Biochemist: The target is human myosin phosphatase Rho-interacting protein, MPRIP, and the binder is an antibody Fv.

Target sequence: KPIYGGWLLLAPDGTDFDNPVHRSRKWQRRFFILYEHGLLRYALDEMPTTLPQGTINMNQCTDVVDGEGRTGQKFSLCILTPEKEHFIRAETKEIVSGWLEMLMVYPR

Starting binder: VH: EVQLVESGGGLVQPGRSLRLSCAASGFTFSSYAMHWVRQAPGKGLEWVSTISGSGYETYYADSVEGRFTISRDNAKNSLYLQMNSLRAEDTAVYYCAKDYPYSEAYFDSWGQGTLVTVSS VL: DIQMTQSPSSLSASVGDRVTITCRASQSISSYLAWYQQKPGKAPKLLIYAASTLQSGVPSRFSGSGSGTDFTLTISSLQPEDVATYYCQQYDYFPLTFGQGTKVEIK

Predicted structure:
């Protein structure tokens, strides 16, 4: 059952923010849905039936931190899991703050 | 039906300014990133600028950054390009282009273009 | 900046011929590539996005392939109305960049 959702910008897989060329790489706009059991999925549109582009298991999340230092972008977050880091950002502070509140309950 | 109608082109002297407009209809304007793409006479296409649907994100080609400003008025379904300090190499047909939803940055609808000629 | 190089710059073919246009990126752009058709005096028209996905309303004789750095637009059977200049465009990185174009004519 979905408990939160909205549009965010996602850094493409393999983006290395220490490589200056990658800082010009276009972020991907995806619709994120957080489900009550901790699955965070994202897809090309807001329809729940759209095949997801990917998922993040928030139950395995070790931290959710401010992303600006790593990404150079305001309103960005880094979601840390054992497998990889996920970088998301919002267009406004209000949007990213709402997401941070929903996501920060997961890290141990 | 998506319609994009550019206006504001004309003949101007180097160093002067010009403001282009693009009137949009047939889609929810605020949901789409918008772009300016130009084409010098007899030449290929050159991306100029992009603005996100909300207007918070803007991007510019190096050749125009600092001189051109992209903007939008979502209440008027209008896109603008303010062109300052014009140079002869800015001479081109300027197209208004609509992004696919979700800011993918390929252009699924284009206007007819408006000609800007920068000449002494 | 990502340089997009199209080949050939122009070509001339007969109606019914298979036409192939290539586009090479100076570094990997994954599959973030679009193809446009531009007829004289007209604005460009989107044909293909995501390297191989045909835009709605585009005839099935057009197809695209490739990923990474090498991409191909194919017209399986050239028609008189396909006389145009074709452009590739990458959308993985800013600045967005186009190839220089390929002019297609009928013999």
């Amino acid at each position: 059952k979905p408990i939160y959702g909205g549009w965010l910008l996602l850094a493409p897989d393999g983006t290395d923010f220490d490589n200056p060329v990658h800082r010009s790489r276009k972020w991907q706009r995806r619709f994120f849905i957080l489900y009550e059991h901790g699955l965070l999925r994202y897809a090309l549109d807001e329809m729940p039936t759209t095949l997801p582009q990917g998922t993040i298991n928030m139950n395995q999340c070790t931290d959710v931190v401010d992303g600006e230092g790593r990404t150079g972008q305001k309103f960005s977050l880094c979601i840390l899991t054992p497998e990889k880091e996920h970088f998301i950002r919002a267009e406004t502070k209000e949007i990213v703050s709402g997401w941070l509140e929903m996501l920060m309950v997961y890290p141990r | 039906e998506v319609q994009l109608v550019e206006s504001g082109g004309g003949l101007v002297q180097p160093g002067r300014s010009l403001r282009l407009s693009c009137a949009a209809s047939g889609f929810t304007f605020s949901s789409y990133a918008m772009h300016w793409v130009r084409q010098a006479p007899g030449k290929g296409l050159e991306w100029v600028s992009t603005i996100s649907g909300s207007g918070y994100e803007t991007y510019y080609a190096d050749s125009v950054e600092g001189r051109f400003t992209i903007s939008r008025d979502n209440a008027k379904n209008s896109l603008y390009l303010q062109m300052n300090s014009l140079r002869a190499e800015d001479t081109a047909v300027y197209y208004c282009a609509k992004d696919y939803p979700y800011s993918e940055a390929y252009f699924d609808s284009w206007g007819q273009g408006t000609l800007v000629t920068v000449s002494s | 900046d990502i340089q997009m190089t199209q080949s050939p710059s122009s070509l001339s073919a007969s109606v019914g011929d298979r036409v192939t246009i290539t586009c090479r990126a100076s570094q990997s752009i994954s599959s973030y590539l679009a193809w446009y058709q531009q007829k004289p005096g007209k604005a460009p028209k989107l044909l293909i996005y995501a390297a191989s996905t045909l835009q709605s309303g585009v005839p099935s004789r057009f197809s695209g392939s490739g990923s990474g750095t090498d991409f191909t637009l194919t017209i399986s059977s050239l028609q008189p109305e396909d006389v145009a200049t074709y452009y590739c465009q990458q959308y993985d990185y800013f600045p967005l960049t186009f190839g220089q174009g390929t002019k297609v004519e009928i013999k």

Where does the antibody sit?

Structural biologist: It covers a stretch from V21 to R30, rich in basic residues, along with W7, L44, D45 and a patch around R89 and E91. Target residues have no prefix, while H: and L: mark the antibody's heavy and light chains, each numbered sequentially. All structures and binding effects here are computed, not measured.

Biochemist: L:F94 rests against K26 and hydrogen-bonds to S24 through its backbone. With L:F94H, is predicted binding tightened or loosened?

Structural biologist: Greatly loosened, by the look of it. The mutant cannot be placed reliably on the target, so its contacts are unknown. Perhaps a smaller, more polar ring is a poor partner for the hydrocarbon stem of K26.

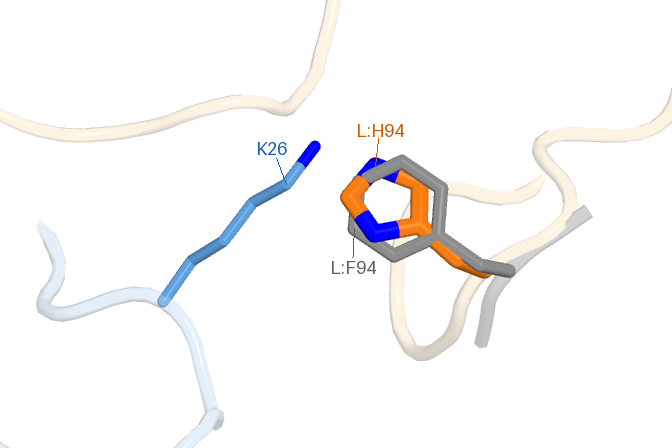
L:F94H near K26, with the old binder laid onto the new pose, the old side chain gray, the new one orange and the target blue. Only one of the repeated predictions is pictured each time, with dashes for its possible hydrogen bonds; the description keeps to bonds found in a majority of the models.

Biochemist: Does L:F94Y, at the same spot by S24 and K26, favour binding or disfavour it?

Structural biologist: Neither, the prediction suggests. Tyrosine preserves those contacts, so a six-membered aromatic ring may be what matters. Elsewhere, H:Y59 gains a hydrogen bond to R89 and H:E104 loses its backbone bond to K26. We keep phenylalanine.

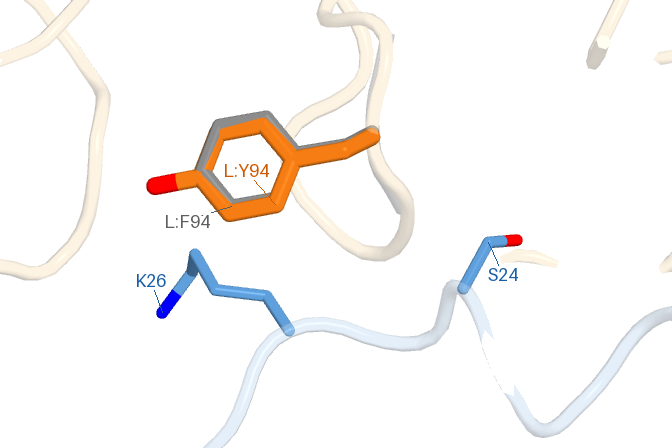
L:F94Y with S24 and K26.

Biochemist: L:Q27 only grazes V21. Is it true that L:Q27F would leave binding unaffected?

Structural biologist: No, binding is predicted to rise. The ring lies against both V21 and H22, probably burying surface that glutamine leaves exposed. This mutant becomes the best design so far.

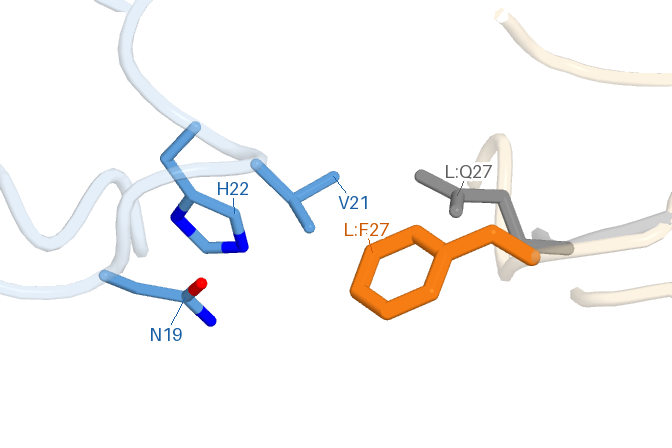
L:Q27F with N19, V21 and H22.

Biochemist: H:A105 sits against K26. With H:A105Q added, is modelled binding tightened or loosened?

Structural biologist: Sharply loosened, and no trustworthy pose emerges. My inference is that this part of the heavy chain's third loop has little room for a long side chain.

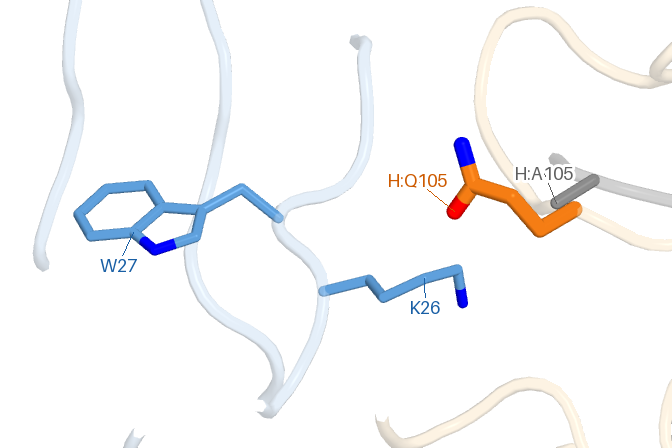
H:A105Q with K26 and W27.

Biochemist: H:A105E replaces that alanine beside K26 with an acid. Does it favour binding or disfavour it?

Structural biologist: Disfavours it, according to the prediction, although glutamate forms a salt bridge with K26. Contacts appear elsewhere with R29 and E91, but H:S103 loses its backbone bond to K26 and L:Y93 leaves H22. The charge may only partly repay the cost of added bulk.

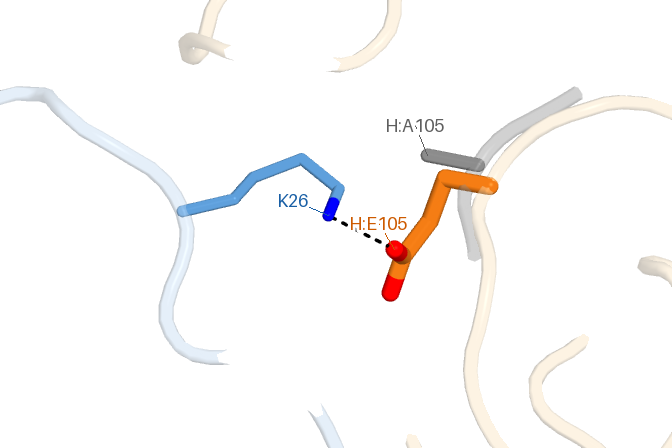
H:A105E beside K26.

Biochemist: L:Y91 hardly reaches K26. Would L:Y91Q leave binding unaffected?

Structural biologist: No, computed binding drops. Glutamine is just as marginal a contact, while H:Y56 trades T92 for F75 and H:S103 comes away from R29. Direct contacts don't explain the drop; the tyrosine may support the antibody's own loops.

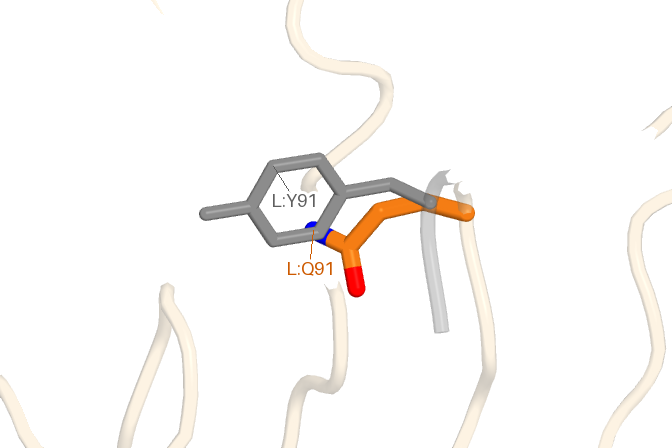
L:Y91Q, with no target residue close enough to draw.

Biochemist: Back to the alanine against K26. With H:A105G, is binding tightened or loosened?

Structural biologist: Tightened, in the model, making this the best design so far. Glycine scarcely meets K26, so extra contact is not the explanation. Removing the methyl may ease crowding or allow a better backbone shape, which fits the poor showing of glutamine and glutamate.

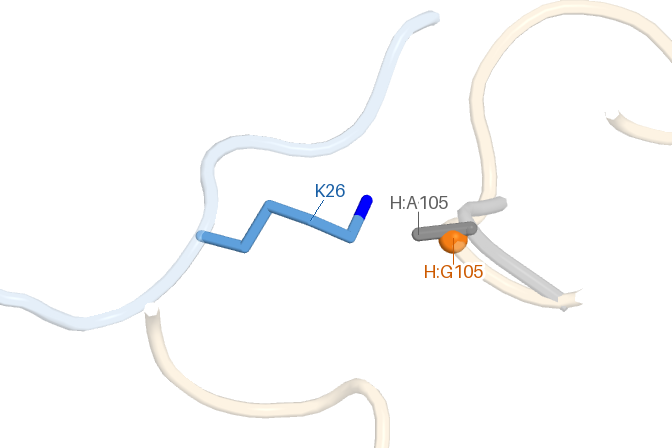
H:A105G beside K26.

Biochemist: H:Y102 leans on W7 and D45. Does H:Y102Q favour predicted binding or disfavour it?

Structural biologist: Neither, it seems. Glutamine keeps W7, gives up D45 and hydrogen-bonds to R29, while L:Y93 loses touch with H22. The new bond may offset the lost packing. Tyrosine stays.

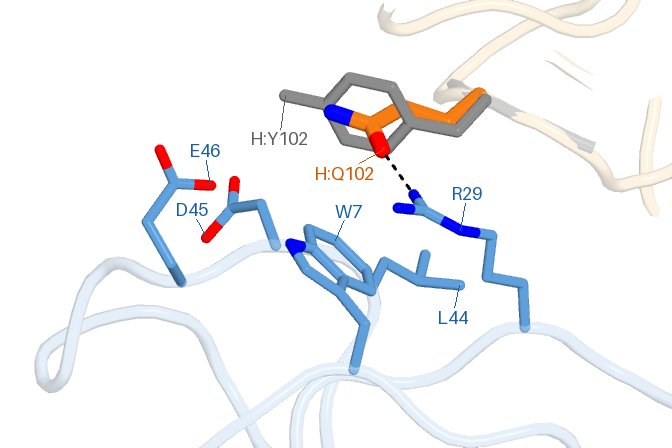
H:Y102Q with W7, R29, L44, D45 and E46.

Biochemist: H:S103 has a backbone hydrogen bond to K26 and lies against R29. Is it true that H:S103N would leave binding unaffected?

Structural biologist: Yes, essentially unaffected in the prediction. Asparagine makes the same contacts, though H:E104 loses its backbone bond to K26. Another neutral polar group apparently adds little, so it isn't carried forward.

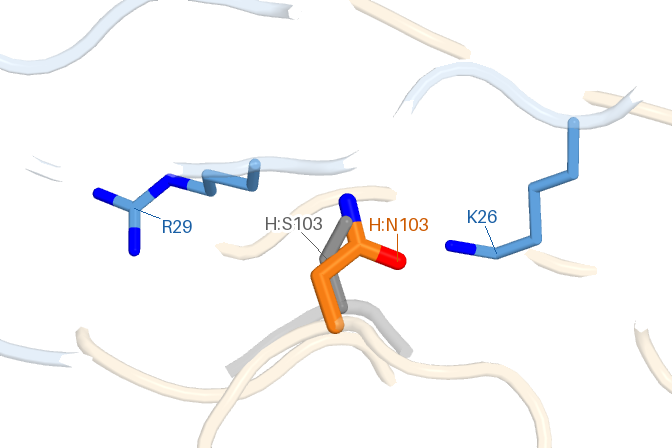
H:S103N with K26 and R29.

Biochemist: And with H:S103D, replacing the same serine by K26 and R29, is binding tightened or loosened?

Structural biologist: Predicted to be tightened, giving a new best design so far. Aspartate keeps the contacts and adds a salt bridge to K26. Since the similarly sized asparagine brings no gain, charge is the likely cause. It seems to outweigh H:E104 losing its backbone bond to K26 and H:E57 approaching the like-charged E91.

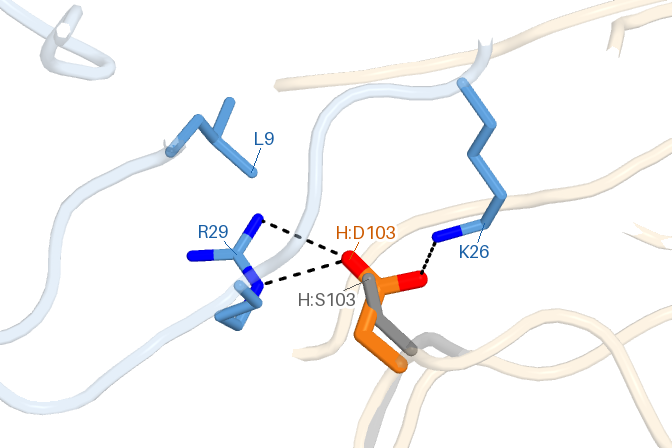
H:S103D with L9, K26 and R29.

Biochemist: L:F27 covers V21 and H22. Does L:F27Y favour binding or disfavour it?

Structural biologist: Neither, as modelled. Tyrosine retains that packing and adds hydrogen bonds to N19 and H22, while heavy-chain contacts with E91 and T92 slacken. The ring probably does the work, since exposed hydrogen bonds often merely replace bonds to water. Phenylalanine stays.

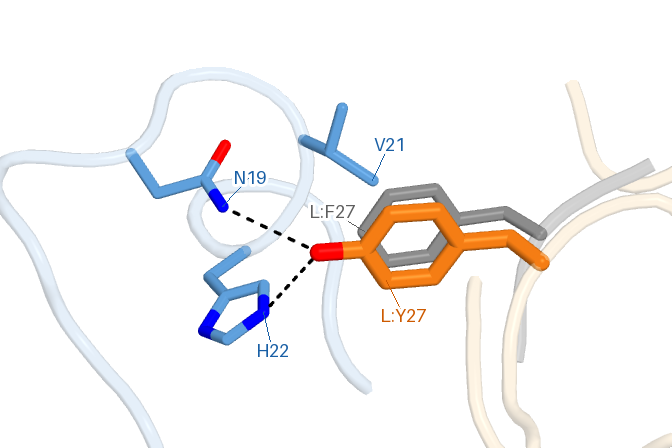
L:F27Y with N19, V21 and H22.

Biochemist: H:E104 forms a salt bridge with R30. Would H:E104Y leave binding unaffected?

Structural biologist: No, predicted binding falls steeply. Tyrosine reaches L44, but the R30 bridge disappears, as does the one between H:D103 and K26. H:Y102 also takes over from H:P101 against L44. Hydrophobic contact apparently cannot replace charge pairing here.

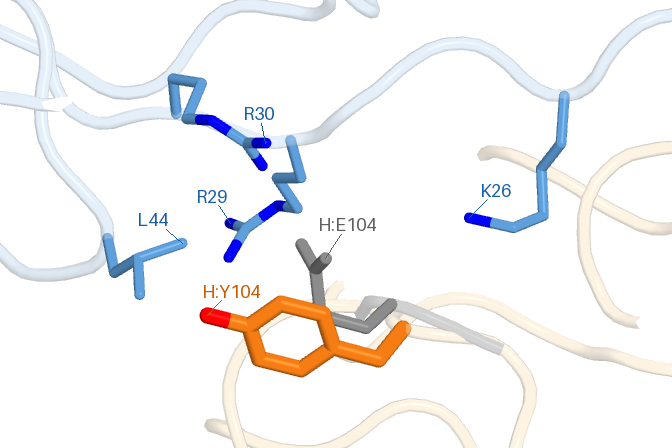
H:E104Y with K26, R29, R30 and L44.

Biochemist: L:Y93 spreads across V21, H22, S24 and R25. With L:Y93Q, is computed binding tightened or loosened?

Structural biologist: Loosened, by the look of it. Glutamine stays against S24 and R25 and hydrogen-bonds to the V21 backbone, but the packing with V21 and H22 goes, along with some heavy-chain contact at E91 and T92. A broad ring probably covers this helical patch better.

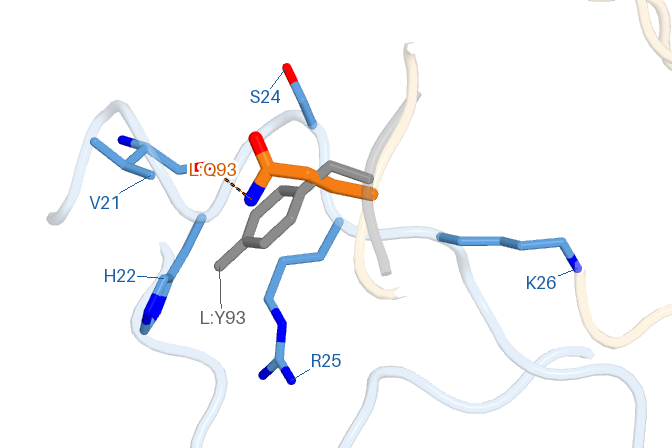
L:Y93Q with V21, H22, S24, R25 and K26.

Biochemist: L:S30 hydrogen-bonds to R25. Does L:S30M favour binding or disfavour it?

Structural biologist: Probably disfavours it, though the prediction leaves some doubt. Methionine loses the bond and only brushes R25, while H:E57 slips from E91 and H:P101 from L44. A small hydroxyl group likely suits the arginine better than a long nonpolar chain.

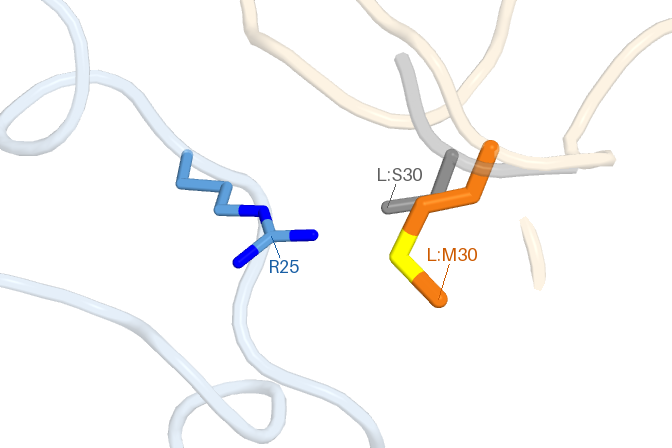
L:S30M beside R25.

Biochemist: Which design ranks highest overall?

Structural biologist: The one carrying L:Q27F, H:A105G and H:S103D. It is predicted to bind far better than the start, with a confidently modelled interface.

Its sequence: VH: EVQLVESGGGLVQPGRSLRLSCAASGFTFSSYAMHWVRQAPGKGLEWVSTISGSGYETYYADSVEGRFTISRDNAKNSLYLQMNSLRAEDTAVYYCAKDYPYDEGYFDSWGQGTLVTVSS VL: DIQMTQSPSSLSASVGDRVTITCRASFSISSYLAWYQQKPGKAPKLLIYAASTLQSGVPSRFSGSGSGTDFTLTISSLQPEDVATYYCQQYDYFPLTFGQGTKVEIK

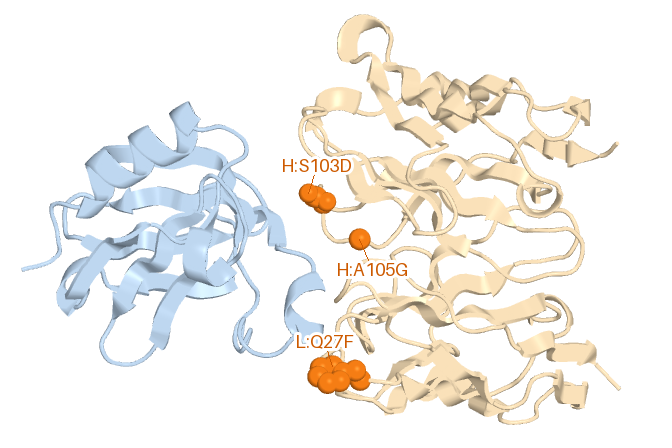
The whole final complex, with the target pale blue, the binder pale orange and the side chains that differ from the start as orange spheres.

Biochemist: So what does this target want from a binder?

Structural biologist: The predictions favour acids in the heavy chain's third loop facing basic residues, H:D103 at K26 and H:E104 at R30, followed by glycine at H:105. On the light chain they favour aromatic rings along V21 to K26: phenylalanine or tyrosine at L:27 and L:94, and tyrosine at L:93. L:Y91 is worth keeping despite little direct contact, and probably L:S30 too, whereas H:102 accepts tyrosine or glutamine.

The modelled interface also pairs L:D92 with R25, L:Y32 with Q28, and the heavy chain's second loop with R89, E91 and T92, though no mutation here tests those positions.

The predictions argue against long side chains at H:105, even one that makes a salt bridge, against histidine at L:94 or glutamine at L:91 and L:93, and against trading the acid at H:104 for a ring.